The starting design was an antibody Fv that sat against the strands of a MoaF-like domain-containing protein from Glycomyces, mainly through its CDR-H3 loop. All structures and binding effects described here were predicted by computer, not measured.

Target: MSDFAFAGKVFEIRLDNGVVFRNTYGPGGDKLRYEMIDGATEGGSGTVDLYVGEVAEGVYLVGWNEESGTAVTQVMDFNTKRITAFFSLDEDGGRTGEVHDGTFQEVI

Starting design: VH: EVQLVESGGGLVQPGGSLRLSCAASGFTLDGTLMNWVRQAPGKGLEWVGQILLMSPDDTTHYAESVKGRFTISRDDSKNSLYLQMNSLKTEDTAVYYCARDNVIFIGKLLYWGQGTTVTVSS VL: DIVMTQTPLSLSVTPGQPASISCKSSQSLVRGRGYTYLNWVLQKPGQSPQRLIYEVSKRYSGVPDRFSGSGSGTDFTLKISRVEAEDVGVYYCMQVVNGLTFGQGTKLEIK

Backbone model:
């Protein structure tokens, strides 16, 4: 099992736009299964390879690429249980992005 | 390529019912914010309602003018959205459009359908 | 409920001249990290609405750069630097924060 604070755990992520994800992190800290909190519907989830860096004590930069072309970068602060996520998408010949703030909470 | 195609419009008498469809292609409905918008002859655009498609519990909101008479639903097997219109009135006569939005990229990925015409007349 | 108010409701412009359309919202459209959820759409005669501008000032793909948007909070402006014949139609501002609420529309005509 990885030393990353999220490794082998499940979190609910609540973003400032009302979107909720259930994120299941693999024990090696290198895989994530994400689900919108609409259950595991077709097209509502994915499994991704993680790129991780601890940027301060208990603060992780966690990035991944999705098959859709969306790229996501999260900063998870385990000291405050706050998350900041950057979403980037290339659609209609243009690249766009948004930053969303939120909280995360472990699911037991 | 994102496309939205509305259908099911037609002539109906006051008090009648009609179901409109919005067939989506180029994306899946889950995780989207879908809207119905209408335009009466010679008038501006008027929002009818929306559905946030987050299974298992979709969330709907409606304009006051249609609340209790109109219902938005989906059929995942057909990647389609429906507008069930009951107790129709002559003022419901309009072209009805569906419009897609994204819950992460609000307002950035907004797409419009081509519309379907509903005429409520005796 | 957010109310969107457009002025003018009708505009007649000589080809090649600028045009300006004002839009006011009854509430701030700023959310989250300062994103402002104001869009503009154009409905050409006999057509469905087509998207022009999102997030106040950002043009959708294929929209000519003679279209520009500006504003903040509750006050917004769409400008066309040099009006062309193909620009005729009805312009709507709309909020995308909570549902889609539209201004009354501004009909642009060529004189």
């Amino acid at each position: 099992m990885s030393d990353f604070a999220f490794a082998g755990k499940v979190f609910e992520i609540r973003l400032d736009n009302g979107v909720v994800f259930r994120n299941t992190y693999g024990p090696g800290g290198d895989k994530l299964r994400y689900e919108m909190i609409d259950g595991a519907t077709e097209g509502g989830s994915g499994t991704v390879d993680l790129y991780v860096g601890e940027v301060a004590e208990g603060v992780y930069l966690v990035g991944w690429n999705e098959e859709s072309g969306t790229a996501v970068t999260q900063v998870m602060d385990f000291n405050t249980k706050r998350i900041t996520a950057f979403f980037s998408l290339d659609e209609d010949g243009g690249r766009t992005g948004e930053v969303h703030d939120g909280t995360f909470q472990e699911v037991i | 390529e994102v496309q939205l195609v509305e259908s099911g419009g037609g002539l109906v008498q006051p008090g009648g019912s009609l179901r409109l469809s919005c067939a989506a292609s180029g994306f899946t409905l889950d995780g989207t914010l879908m809207n119905w918008v209408r335009q009466a002859p010679g008038k501006g655009l008027e929002w009818v309602g929306q559905i946030l498609l987050m299974s298992p519990d979709d969330t709907t909101h409606y304009a006051e003018s249609v609340k209790g008479r109109f219902t938005i639903s989906r059929d995942d097997s057909k990647n389609s959205l429906y507008l069930q219109m009951n107790s129709l009135k002559t003022e419901d006569t309009a072209v009805y459009y569906c419009a897609r939005d994204n819950v992460i990229f609000i307002g950035k990925l907004l797409y419009w359908g081509q519309g379907t015409t509903v005429t409520v007349s005796s | 409920d957010i109310v969107m108010t457009q002025t003018p409701l009708s505009l007649s412009v000589t080809p090649g001249q600028p045009a300006s359309i004002s839009c006011k919202s009854s509430q701030s459209l700023v959310r989250g990290r300062g994103y402002t959820y104001l869009n503009w759409v154009l409905q050409k005669p006999g057509q469905s609405p087509q998207r022009l501008i999102y997030e106040v000032s950002k043009r959708y793909s294929g929209v000519p750069d003679r279209f520009s948007g500006s504003g903040s909070g509750t006050d917004f402006t769409l400008k066309i630097s040099r009006v062309e014949a193909e620009d005729v139609g009805v312009y709507y501002c709309m909020q995308v924060v909570n549902g889609l609420t539209f201004g009354q529309g501004t009909k642009l005509e060529i004189k």

Residues are numbered sequentially along each chain, and antibody residues are marked heavy or light. Heavy Val103, Ile104 and Phe105 covered a hydrophobic surface that included target Val19, Phe21, Met36, Phe87 and Leu89. Around them, heavy Arg100 and Lys108 and light Arg33 and Arg51 paired with acidic target side chains. This design served as the first lead.

The first variant changed heavy Arg100 to Glu and heavy Lys108 to Asp. The old residues had formed salt bridges with target Glu91 and Glu98, respectively. With these mutations in place, the binder was predicted to underperform the current lead by a wide margin. No reliable bound structure emerged. Acids facing acids probably turned attraction into repulsion, although the effects of the two mutations could not be separated.

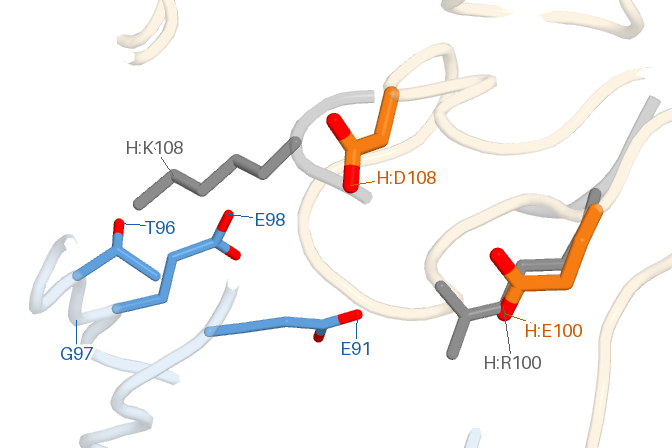
Heavy Arg100 to Glu and Lys108 to Asp are overlaid on the earlier pose, with old side chains gray, new ones orange, and target Glu91, Thr96, Gly97 and Glu98 blue. The close-ups each come from a single predicted structure, whose polar contacts are dashed; the discussion ignores those that don't recur across predictions.

Consider next heavy Leu53 to Tyr with heavy Lys108 to Ser. The leucine had made no consistent contact, while the lysine had supplemented its salt bridge with hydrogen bonds to target Thr96 and Gly97. Relative to the current lead, predicted affinity was sharply lowered. Again the binder could not be placed with confidence. Both variants so far had removed the lysine, which suggested, without proving, that it anchored the starting pose.

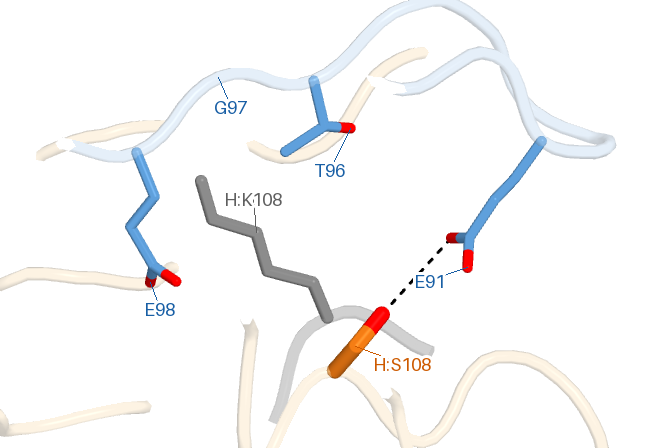
Heavy Lys108 to Ser is shown with target Glu91, Thr96, Gly97 and Glu98.

Heavy Thr28 to Ser and heavy Ser55 to Pro altered residues that had no lasting hold on the target. The computed affinity showed no real departure from the current lead, which was retained. Neither replacement engaged the target, a likely reason for the tolerance.

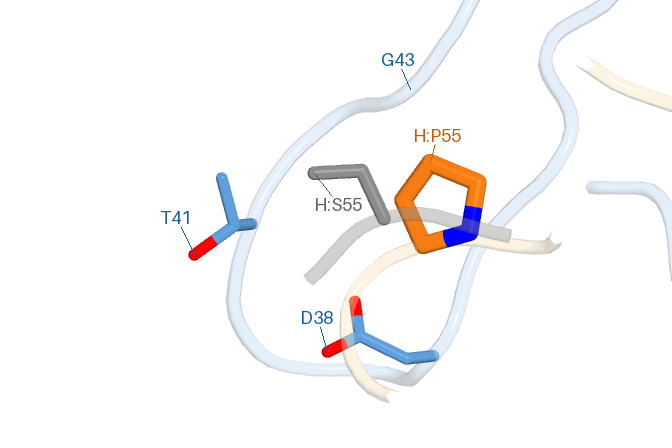
Heavy Ser55 to Pro is shown with target Asp38, Thr41 and Gly43.

Another variant combined heavy Pro56 to Tyr with heavy Leu109 to Phe. The proline, in CDR-H2, had lacked a regular partner, and the leucine, in CDR-H3, had rested on target Leu89 and Glu91. Introducing the pair raised predicted binding, and this variant became the current lead. The tyrosine reached target Asp38 and Gly39, while the phenylalanine kept the leucine's partners and added target Asp92 and Thr96. Either ring might have helped by burying more surface.

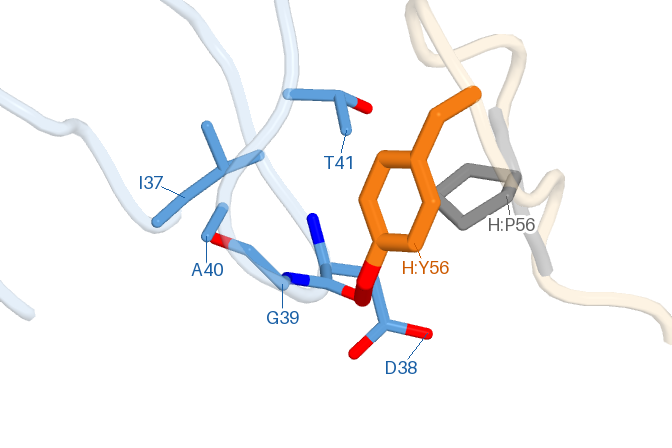
Heavy Pro56 to Tyr is shown with the target segment from Ile37 to Thr41.

On that background came heavy Tyr56 to Asp and light Gly99 to Tyr. The outgoing tyrosine had lain against target Asp38 and Gly39, whereas the glycine, in CDR-L3, had been unengaged. Once the binder acquired both mutations, the complex was expected to be more stable, and the variant became the current lead.

The binder shifted on the target. Heavy Asp56 lay along target Ser45 and Gly46, making a backbone-to-backbone hydrogen bond with Ser45 and further hydrogen bonds with Thr47. Light Tyr99 and heavy Gln50 met target Ala40, and heavy Leu52 met target Thr41, while CDR-H3 gave up some contacts. A short polar residue plausibly suited the strand's exposed backbone, but the gain could be assigned only to the pair.

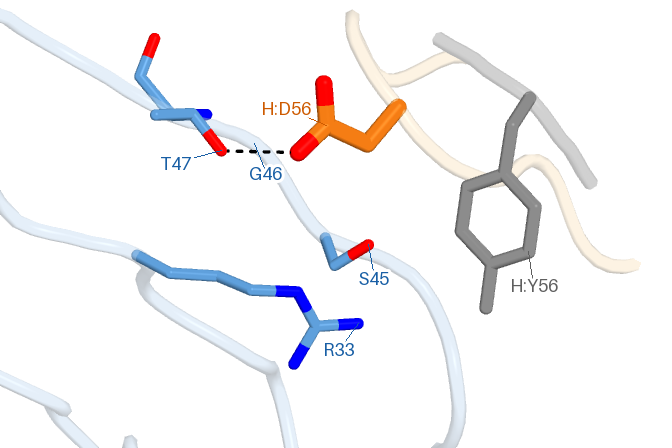
Heavy Tyr56 to Asp is shown with target Arg33, Ser45, Gly46 and Thr47, the earlier binder overlaid on the new pose.

Heavy Phe105 to Val was then paired with light Gly32 to His. The phenylalanine had covered target Phe87, Leu89, Gly97 and Glu98, and the glycine had grazed target Asp16 to Gly18. With these mutations in place, the modelled binder underperformed the current lead. Valine retained only target Glu98, and histidine settled against target Asp16. The smaller valine probably left the hydrophobic patch uncovered, although CDR-H2 contacts also rearranged.

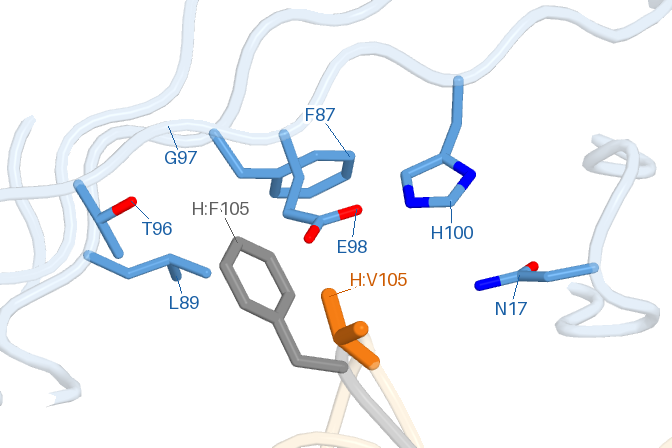
Heavy Phe105 to Val is shown with target residues including Phe87, Leu89, Gly97 and Glu98.

Consider heavy Phe109 to Leu on its own, a return to the starting residue. In the shifted pose, the ring had touched target Glu91, Asp92 and Thr96. Predicted affinity was raised, and this variant became the current lead. Leucine contacted target Glu91 and regained Leu89, so a compact aliphatic contact apparently served better than a ring among polar residues. In hindsight, the earlier paired gain may have come from heavy Tyr56, though the pose had since changed.

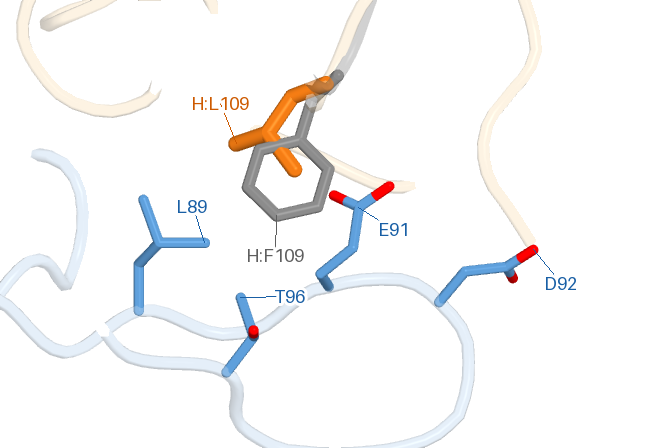
Heavy Phe109 to Leu is shown with target Leu89, Glu91, Asp92 and Thr96.

Heavy Val103 to Trp enlarged a CDR-H3 residue that had leaned on target Met36. The computed affinity showed a steep decline from the current lead. Tryptophan reached target Phe21 as well as Met36, but heavy Ile104 lost its own contact with that phenylalanine. The bulky indole seemed to have crowded out its neighbour.

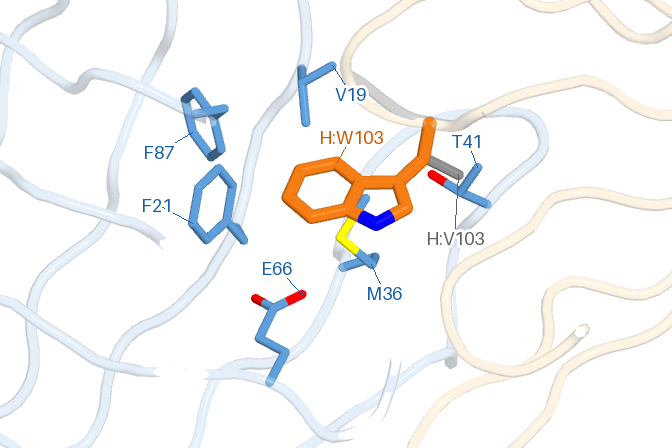
Heavy Val103 to Trp is shown with target residues including Val19, Phe21, Met36 and Phe87.

Heavy Ser55 to Tyr revisited a CDR-H2 position that by now hydrogen-bonded to the backbone of target Thr47. Introducing it lowered predicted binding relative to the current lead. Tyrosine made extensive contacts, including packing against target Tyr34 and hydrogen bonds to Glu66 and Ser68. However, heavy Asp57 lost its backbone hydrogen bonds with target Ser45, and heavy Thr59 left target Thr41. The new contacts probably did not repay the disturbance along the strand.

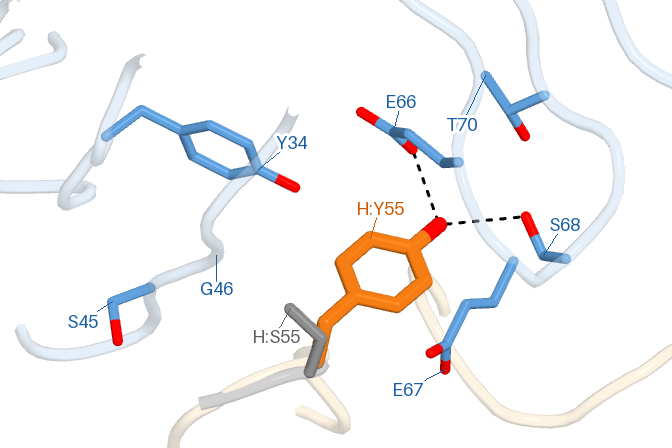
Heavy Ser55 to Tyr is shown with target residues including Tyr34, Ser45, Glu66 and Ser68.

Light Arg31 to Tyr replaced a CDR-L1 residue that had formed a salt bridge with target Asp38 and a hydrogen bond to the backbone of target Gly18. With this mutation acquired, the complex was expected to be about as stable as before, and the current lead stood. Tyrosine only brushed target Asp16 to Gly18. The arginine's bonds thus appeared dispensable, perhaps because water competes well for such polar groups.

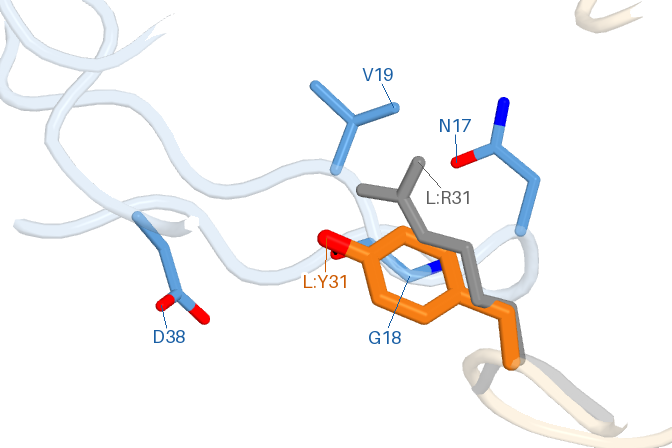
Light Arg31 to Tyr is shown with target Asn17, Gly18, Val19 and Asp38.

Heavy Phe105 to Gln was combined with light Tyr37 to Asn. The phenylalanine had spanned target Phe87, Leu89 and Thr96 to Glu98, while the tyrosine had scarcely reached target Asn17. With both in place, the binder was predicted to fall far short of the current lead. Glutamine kept target Leu89 and hydrogen-bonded to Glu98 but lost Phe87, Thr96 and Gly97, and asparagine found no stable partner. Like the valine variant, this pointed to a need for a broad hydrophobic face, though neither variant isolated the position.

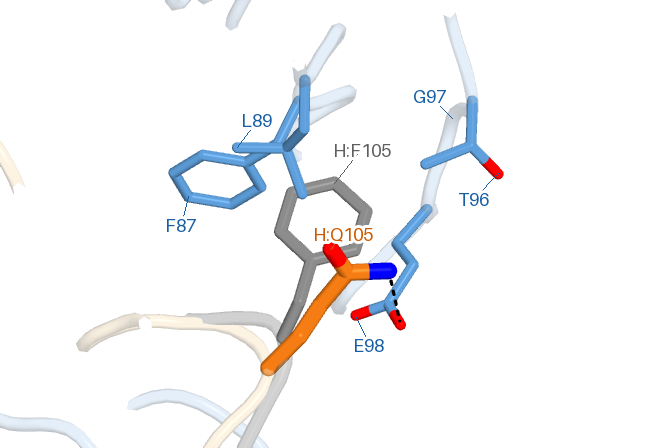
Heavy Phe105 to Gln is shown with target Phe87, Leu89, Thr96, Gly97 and Glu98.

Consider light Asn98 to Arg, at a CDR-L3 position that had only skimmed target Ala40. Predicted affinity was neither appreciably raised nor lowered, so the current lead was kept. Arginine made the same glancing contact, presumably leaving its charge in solvent.

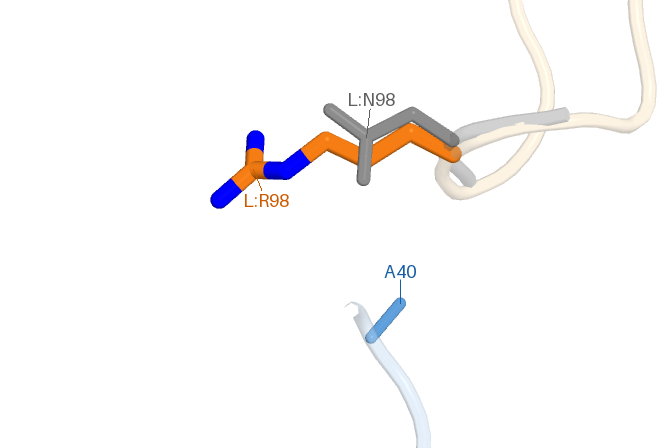
Light Asn98 to Arg is shown with target Ala40.

Heavy Ile106 to Val came with light Arg31 to Glu. The isoleucine had lightly touched target Asn17 and Val19, and the arginine had engaged target Gly18 and Asp38. The computed affinity showed a large decline from the current lead. Neither new residue held a contact, and the pose shifted, separating heavy Gln50 and Leu52 from target Ala40 and Thr41. Since tyrosine had been tolerated at light position 31, the missing salt bridge was an insufficient explanation. Repulsion from target Asp38 was plausible, and the shorter valine may have contributed.

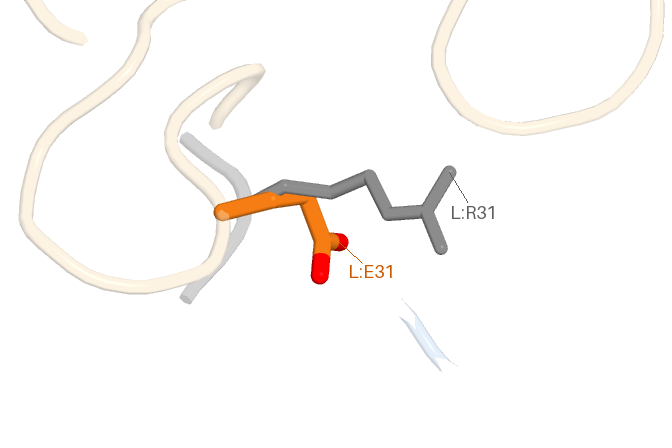
Light Arg31 to Glu is shown with the earlier binder overlaid on the new pose.

Heavy Met54 to Gln was paired with light Arg31 to His. The methionine, in CDR-H2, had nestled against target Tyr34, Met36, Gly44 and Ser45, and the arginine had bonded to target Gly18 and Asp38. Introducing both lowered predicted binding relative to the current lead. Histidine hydrogen-bonded to target Asn17 and Asp38. Glutamine hydrogen-bonded to target Tyr34 but lost Met36, and neighbouring interactions broke, including the salt bridge from heavy Asp57 to target Arg33. Loss of the methionine's hydrophobic packing was the likelier cause, though it was not tested alone.

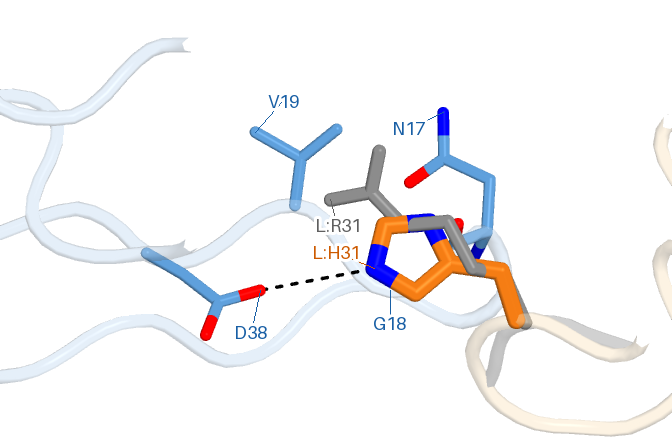
Light Arg31 to His is shown with target Asn17, Gly18, Val19 and Asp38.

The best design overall was the lead obtained by restoring heavy Leu109. It differed from the start only by heavy Pro56 to Asp and light Gly99 to Tyr, yet was predicted to bind far better, with a confidently modelled interface.

Final design: VH: EVQLVESGGGLVQPGGSLRLSCAASGFTLDGTLMNWVRQAPGKGLEWVGQILLMSDDDTTHYAESVKGRFTISRDDSKNSLYLQMNSLKTEDTAVYYCARDNVIFIGKLLYWGQGTTVTVSS VL: DIVMTQTPLSLSVTPGQPASISCKSSQSLVRGRGYTYLNWVLQKPGQSPQRLIYEVSKRYSGVPDRFSGSGSGTDFTLKISRVEAEDVGVYYCMQVVNYLTFGQGTKLEIK

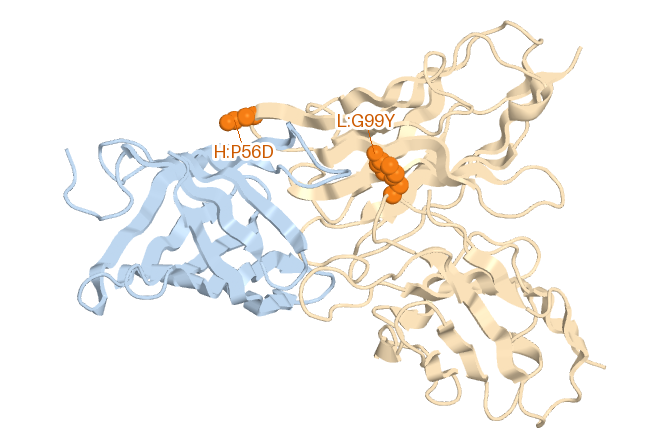
The final complex is shown with the target pale blue, the binder pale orange, and the side chains that differ from the start as orange spheres.

Taken together, the predictions favored a binder that gripped this target with two heavy-chain loops. In CDR-H3, they favored compact Val103 on target Met36, Ile104 on target Phe21 and Phe87, aromatic Phe105 across target Phe87 and Leu89, and aliphatic Leu109 beside target Leu89. Positive charges at heavy positions 100 and 108 complemented target Glu91 and Glu98. In CDR-H2, they favored hydrophobic Met54 followed by small polar Ser55, Asp56 and Asp57 along target Ser45 to Thr47, accompanied by light Tyr99 against target Ala40. They argued against bulky rings at heavy positions 55 and 103 and, less certainly because those mutations came in pairs, against a small or polar residue at heavy position 105 and acids facing the target's acids. Added contacts tended not to improve predicted binding when they displaced those of their neighbours.